The binder covers a surface of helices and loops on a gamma-glutamylcyclotransferase family protein from Fundidesulfovibrio magnetotacticus, where nonpolar side chains lie among several arginines. All structures and binding effects described here are computed, and none comes from an experiment.

Target sequence: MVRHFFFYGTLRPGQRNHAVFLDGRPGVIHVGGGLTVERFSMLAAGFPYVLREPARDRIRGDVFLIRSARAVRALDALEGHTGRAEGYRREIVPVRMDQRVQIPCWTYIHYGSPLAEPVPGGDWLSRPGG

Starting binder, 86 residues: HSKHEIKEILDKLYDFFADILNKLFAKADELDEEEEELIEDAENYDEEEAEEELEAVREKAAEVQAAIDLVVAILGLIWFLIQILQ

The predicted pose of the binder on its target:
């Protein structure tokens, strides 16, 4: 069973939703930074979207080990509010950590055509205008 | 009512509901622990009382979970509105 999650936006350390949903929660452990093995498109309109096509950039983010079913339920509810079922899906993608290890991680992938601007380089935290 | 003023209000609402969510998580954890203790103590001789107490804890935990779900929905909406006003 996959218990690792990869977050590329507002749930990354230092971001507002991280403090509310992840930081200091029982059964939630920050493993470290990582980069997707595959290429995706990151777009943003206030918060980021990751789409499978076009396959442009590897996505920078953070990996968490989440053993708490309550935490996962809250995360699914949070992400579900920004889209319909055909909008976001939680999918397993390989993530390369800062080590030479690949970990299968749950990641929220957007399926749709959001009105949003590209985030060059696939790194939400490095974007201008922050 | 400028976008700046509306955003400040939404920021305060986000923090308010985030604090509520923290308290609800803590209460849910307490109820989970209470449930575990009751299950472990189910070998006590009065099974009807143990079953009644367990049912009461589970009902309260369901109420707390429903509140958690609602507050998460509210936080998601507030966050979405803040991003629209950027």
């Amino acid at each position: 069973m996959v218990r690792h999650f990869f977050f590329y936006g507002t749930l990354r350390p230092g971001q507002r939703n991280h403090a509310v949903f992840l930081d200091g929660r029982p059964g939630v452990i920050h493993v470290g930074g990582g980069l997707t093995v595959e290429r995706f498109s990151m777009l943003a309109a206030g918060f980021p979207y990751v789409l499978r096509e076009p396959a442009r950039d590897r996505i920078r983010g953070d990996v968490f080990l989440i053993r708490s079913a309550r935490a996962v339920r809250a995360l699914d509810a949070l992400e579900g509010h920004t889209g319909r079922a055909e909008g976001y899906r939680r999918e397993i993608v390989p993530v390369r950590m800062d080590q030479r290890v690949q970990i299968p991680c749950w990641t929220y992938i957007h399926y749709g055509s959001p009105l949003a601007e590209p985030v060059p380089g696939g790194d939400w935290l490095s974007r201008p205008g922050g | 009512h400028s976008k700046h003023e509306i955003k400040e209000i939404l920021d305060k609402l986000y923090d308010f509901f985030a604090d509520i969510l923290n308290k609800l998580f803590a209460k849910a954890d307490e109820l989970d622990e209470e449930e575990e203790e009751l299950i472990e103590d189910a070998e006590n001789y009065d099974e009807e009382e143990a079953e009644e107490e367990l049912e009461a804890v589970r009902e309260k935990a369901a109420e707390v979970q429903a509140a958690i779900d609602l507050v998460v929905a509210i936080l998601g909406l507030i966050w979405f509105l803040i991003q629209i006003l950027q």

The binder presents two helices. The first runs from the target's Arg16 past Val20 and Phe21 to Arg70. The second returns across the target's Arg73, Leu78 and His81 toward Phe47.

## Mutant 1: D11P and D69F

The predicted affinity of the D11P/D69F mutant probably sinks far below that of the starting design. The binder's Asp11 and Asp69, on different helices, form salt bridges with target Arg16 and Arg73 respectively. The mutant has no reliable binding pose. Lost charge pairing or helix distortion by proline could be responsible.

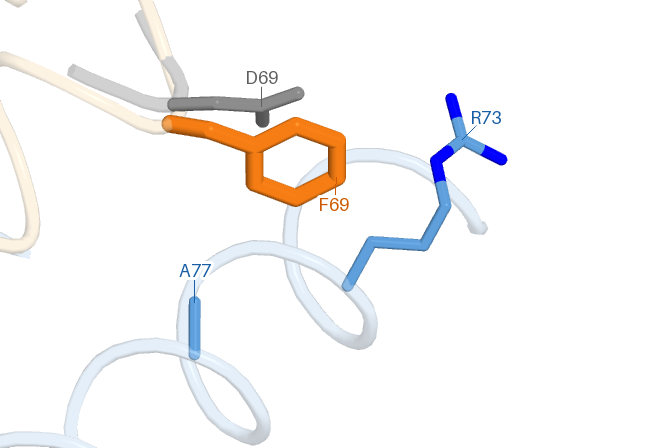
D69F beside target Arg73 and Ala77, with the old side chain gray, the new one orange and target residues blue. Each close-up shows one of several predicted models, with close polar atoms joined by dashes; the text counts only contacts that most of the models share.

## Mutant 2: Y14L and A73V

The sequence containing Y14L and A73V is predicted to bind far more loosely. Binder Tyr14 lies against target Arg16 and Val20 and hydrogen-bonds to Asn17, while binder Ala73 meets target His81. The mutant cannot be placed with confidence. Leucine lacks the ring and hydroxyl, and valine may crowd the histidine, but their effects cannot be separated.

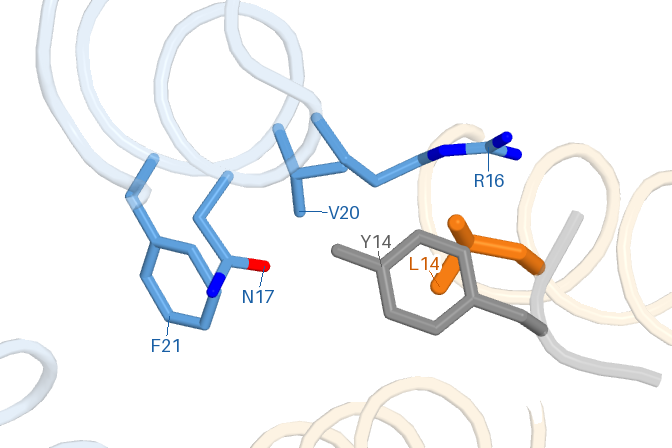
Y14L with target Arg16, Asn17, Val20 and Phe21.

## Mutant 3: D15W and D32Q

Relative to the best design so far, D15W with D32Q makes the modelled interaction much weaker. These first-helix aspartates pair with target Arg16 and Arg70 respectively. Neither replacement is charged, which may explain why no dependable complex emerges.

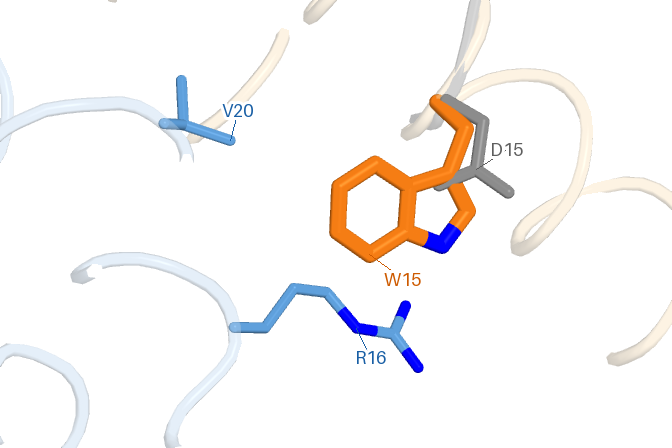
D15W near target Arg16 and Val20.

## Mutant 4: A28S

The A28S mutant's computed affinity appears lower than that of the best design so far. On the first helix, Ala28 rests against target Arg70, whereas serine hydrogen-bonds to it. The new bond may not repay the cost of removing water from a hydroxyl and losing a good helix former.

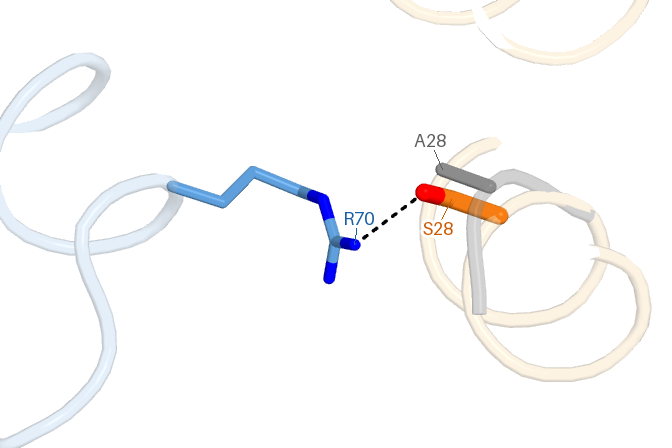
A28S next to target Arg70.

## Mutant 5: E47S

Consider E47S: predicted affinity is neither appreciably raised nor lowered. Neither glutamate nor serine keeps a contact with the target from this second-helix position, and the change is not retained.

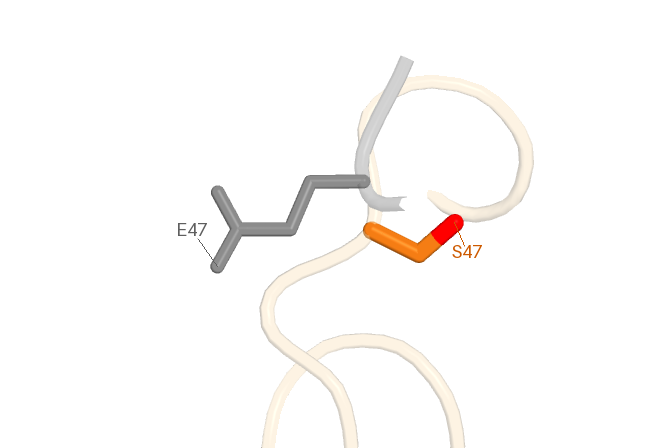
E47S, with no target residue near enough to draw.

## Mutant 6: Y14R

By the model's reckoning, Y14R gives a far weaker binder than the best design so far. Tyrosine's fit against target Arg16, Asn17 and Val20 gives way to an uncertain pose. This single change suggests that the ring matters, although repulsion between the new arginine and target Arg16 may also contribute.

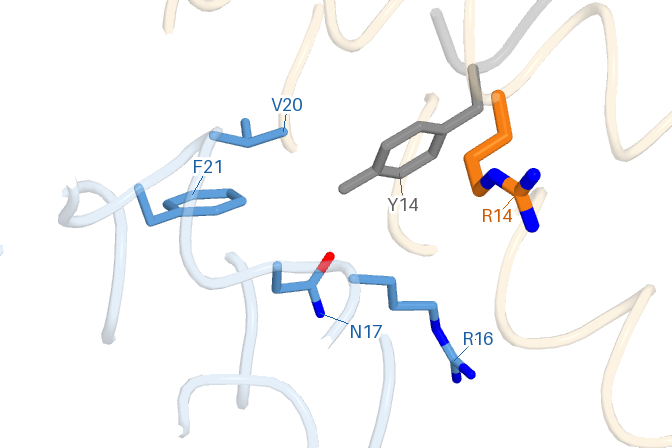
Y14R with target Arg16, Asn17, Val20 and Phe21.

## Mutant 7: Q65M and W79N

With Q65M and W79N, predicted affinity probably falls far below that of the best design so far. On the second helix, Gln65 hydrogen-bonds to target Arg70 and leans on Arg73, while binder Trp79 covers target Thr10 and Arg16. The mutant finds no convincing pose. Methionine lacks the bonding amide and asparagine the broad ring, so either could be at fault.

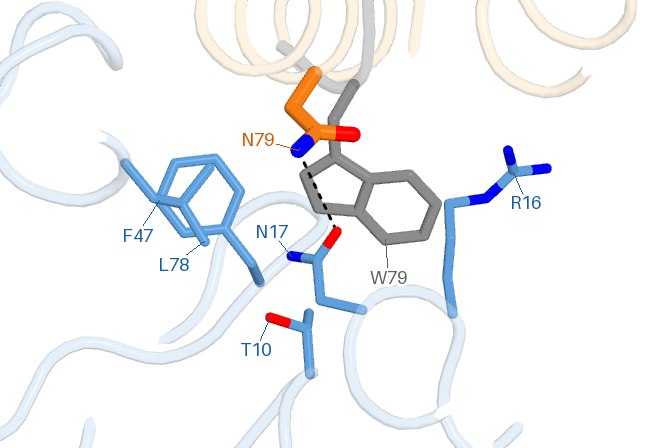
W79N among target Thr10, Arg16, Asn17, Phe47 and Leu78.

## Mutant 8: A61L

The sequence containing A61L is predicted to bind more tightly. Ala61, on the second helix, has no lasting target contact, but leucine just reaches target Arg70. So light a touch does not fully explain the gain. A61L is carried forward.

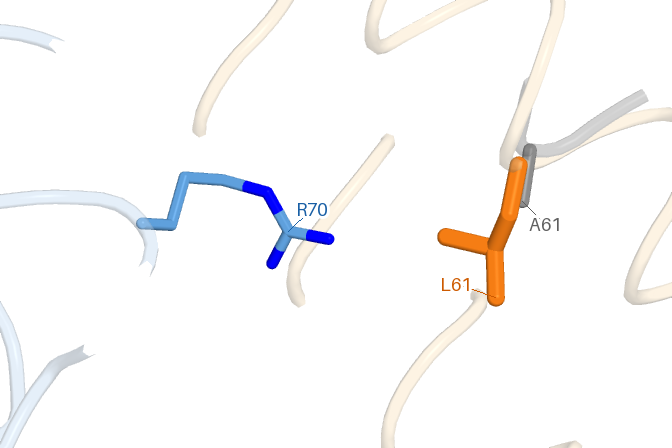
A61L near target Arg70.

## Mutant 9: G76M

Relative to the best design so far, now carrying A61L, G76M makes the predicted interaction far weaker. Gly76, on the second helix, skims target Leu78, His81 and Thr82, whereas methionine presses on Leu78. A side chain here plausibly prevents the helix from lying close to the target.

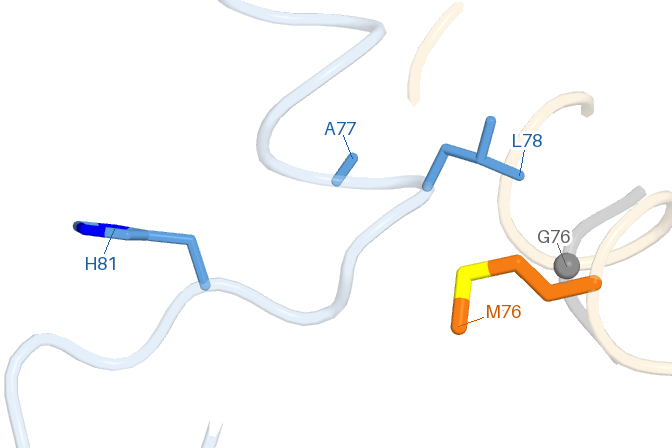
G76M with target Ala77, Leu78 and His81.

## Mutant 10: E34R

Seemingly, the E34R mutant's computed affinity is about the same as that of the best design so far. This first-helix position has no persistent target contact with either charge, and Glu34 stays.

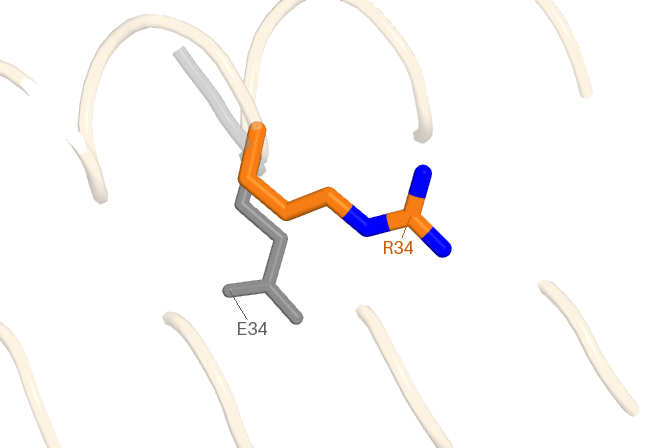
E34R, with no target residue close enough to show.

## Mutant 11: Q83V

Consider Q83V, which leaves predicted affinity about where it is. Near the end of the second helix, glutamine and valine both sit against target Gly46 and Phe47, suggesting that the amide is dispensable. The change is not kept.

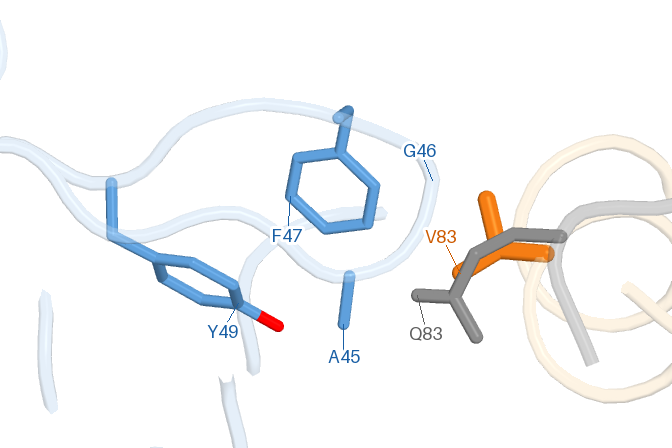
Q83V beside target Ala45, Gly46, Phe47 and Tyr49.

## Mutant 12: I68M

The model rates I68M about as good a binder as the best design so far. Ile68, on the second helix, grazes target Arg70. Methionine makes fuller contact, and binder Phe25 also reaches target Ala71, without evident benefit. Ile68 stays.

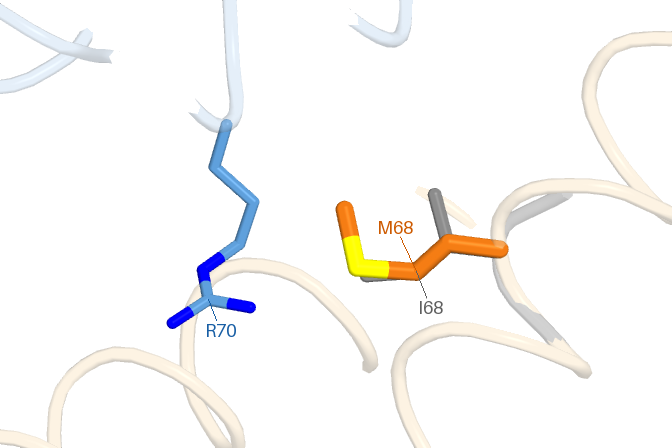
I68M next to target Arg70.

## Mutant 13: I68Q

The I68Q mutant's predicted affinity probably drops far below that of the best design so far. Like methionine, glutamine lies against target Arg70, but binder Gln83 loses contact with target Phe47. Since isoleucine and methionine both serve, the position seems to need nonpolar character.

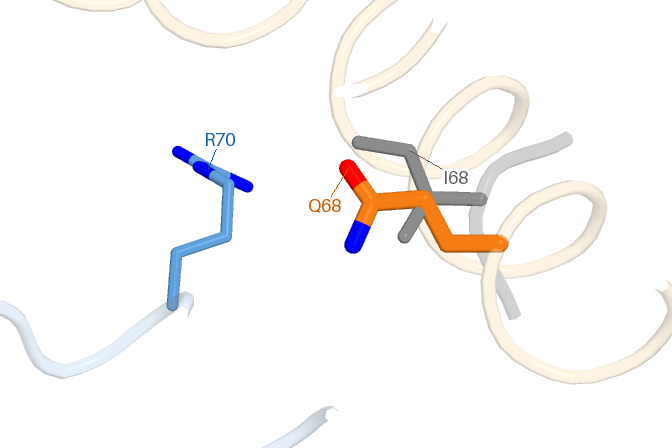
I68Q next to target Arg70.

## Mutant 14: D11Q and A28S

The sequence containing D11Q and A28S is expected to bind much more loosely. Binder Gln11 only brushes target Arg16, losing aspartate's salt bridge and the backbone hydrogen bond. Binder Ser28 keeps alanine's contact with target Arg70 and adds a hydrogen bond. A28S alone is unfavorable in the starting design, and D11Q may deepen that loss.

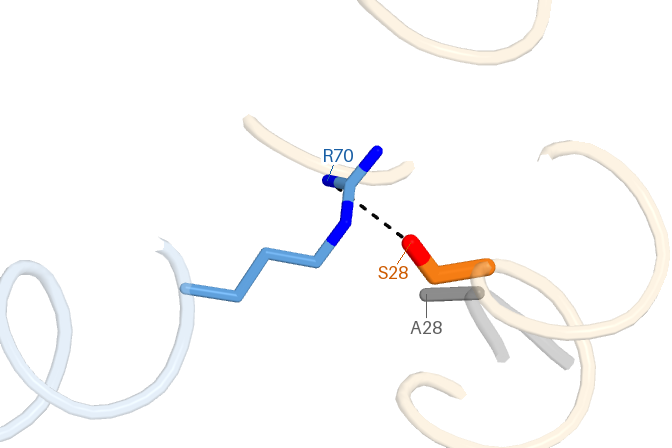
A28S, one of the paired changes, beside target Arg70.

## Mutant 15: G76H

Compared with the best design so far, G76H weakens the modelled interaction. Where glycine lightly meets target Leu78, His81 and Thr82, histidine hydrogen-bonds to the Leu78 backbone. Binder Asp29 gains contact with target Pro26, but binder Tyr14 loses target Val20. As with methionine, added bulk may shift how the binder sits.

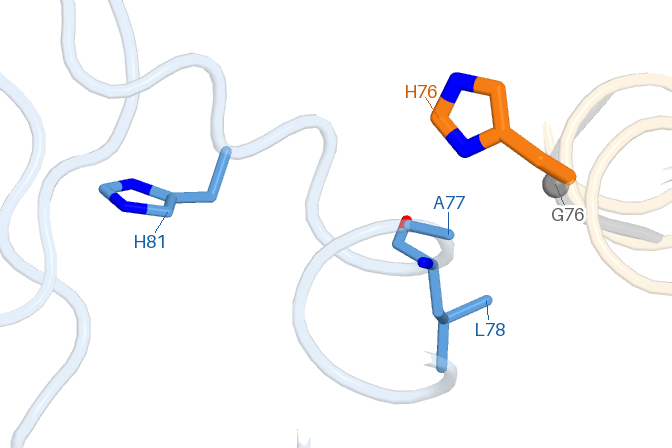
G76H with target Ala77, Leu78 and His81.

## Mutant 16: E40Y and Q83G

With E40Y and Q83G, computed affinity seems higher than that of the best design so far. Position 40, on the first helix, has no stable target contact before or after. Gly83 trades glutamine's packing against target Gly46 and Phe47 for glancing contact with Ala45 and Phe47.

Elsewhere, binder Tyr14 gains a hydrogen bond to the target's Arg16 backbone, binder Trp79 gains one to target Asn17, and binder Asp29 meets target Pro26. The binder may settle more closely, though neither change can be credited alone. Both are carried forward.

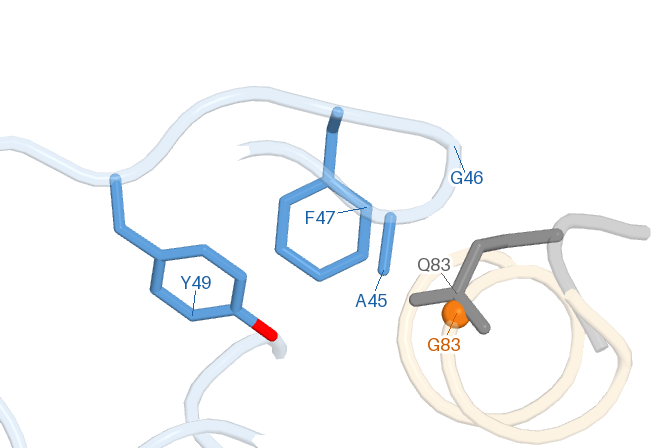
Q83G beside target Ala45, Gly46, Phe47 and Tyr49.

## Mutant 17: D11S and N22K

Consider D11S with N22K: predicted affinity is raised above that of the best design so far. On the first helix, Ser11 replaces the salt bridge to target Arg16 with a hydrogen bond and preserves the backbone bond. Binder Lys22 lies against target Val20, which asparagine hardly reaches, perhaps thanks to its longer aliphatic chain.

Binder Phe25 adds contacts with target Phe21 and Ala74, and binder Phe80 with target Thr82. The share of each change is unknown, and both are kept.

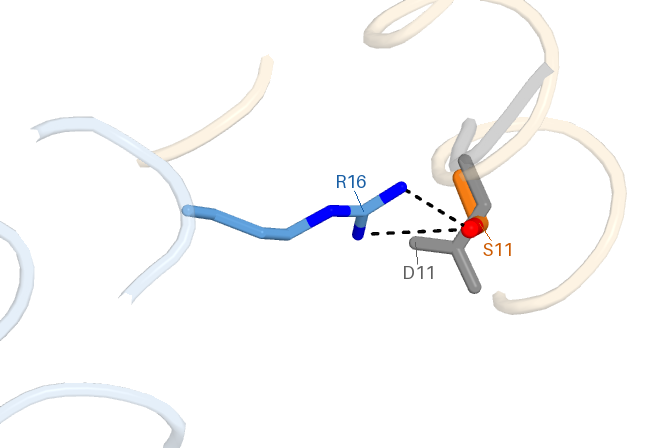
D11S next to target Arg16.

## Mutant 18: L77T

The L77T mutant's predicted affinity probably stays level with that of the best design so far. Leu77, on the second helix, skirts target His81 and Arg84, while threonine hydrogen-bonds to Arg84. That bond may merely replace one to water, and Leu77 stays.

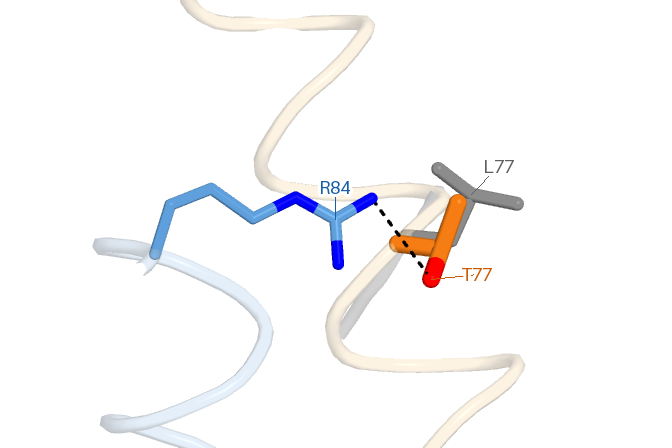
L77T near target Arg84.

## Mutant 19: F80R

The sequence containing F80R is predicted to bind about as tightly as the best design so far. Arginine preserves this second-helix phenylalanine's contacts with target Thr82 and Arg84 and adds a hydrogen bond to the His81 backbone. Repulsion from Arg84 may offset the bond. The change is not kept.

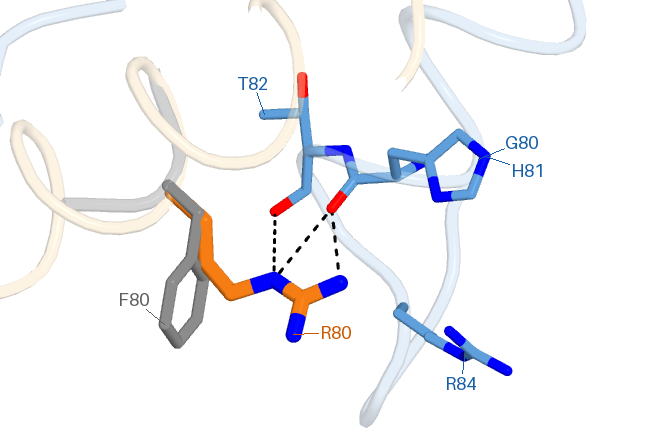
F80R with target Gly80, His81, Thr82 and Arg84.

## The final design

The best design overall is mutant 17, carrying D11S, N22K, E40Y, A61L and Q83G. It is predicted to bind far better than the start, with a confidently modelled interface.

Final sequence: HSKHEIKEILSKLYDFFADILKKLFAKADELDEEEEELIYDAENYDEEEAEEELEAVREKLAEVQAAIDLVVAILGLIWFLIGILQ

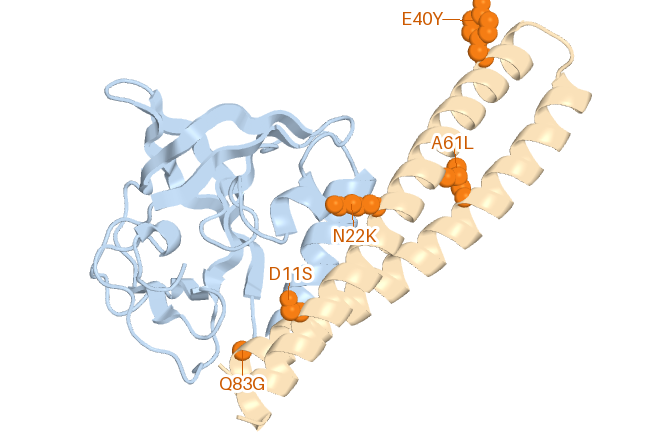
The final complex, with the target pale blue, the binder pale orange and side chains that differ from the start as orange spheres.

## What the target wants from a binder

The predictions favor a nonpolar center, with binder Ala18, Leu21, Phe25, Val72 and Leu75 covering the patch around target Val20, Phe21 and Leu78. Beside it, aromatic residues able to hydrogen-bond, binder Tyr14 and Trp79, engage target Arg16 and Asn17.

The target's arginines are met by acidic or hydrogen-bonding binder residues: Ser11 and Asp15 for Arg16, Asp29 for Arg25, Asp32 and Gln65 for Arg70, and Asp69 for Arg73. The predictions also favor alanine at binder position 28, leucine at 61, a nonpolar side chain at 68 and glycine at 76. Support for Ser11, Lys22, Tyr40 and Gly83 comes only from paired changes, while positions 34, 47, 77 and 80 tolerate the replacements tried.

The predictions argue against bulk at 76, glutamine at 68, serine at 28, replacing Tyr14, and removing interface aspartates in pairs. An added contact or hydrogen bond is not by itself a sign of tighter predicted binding.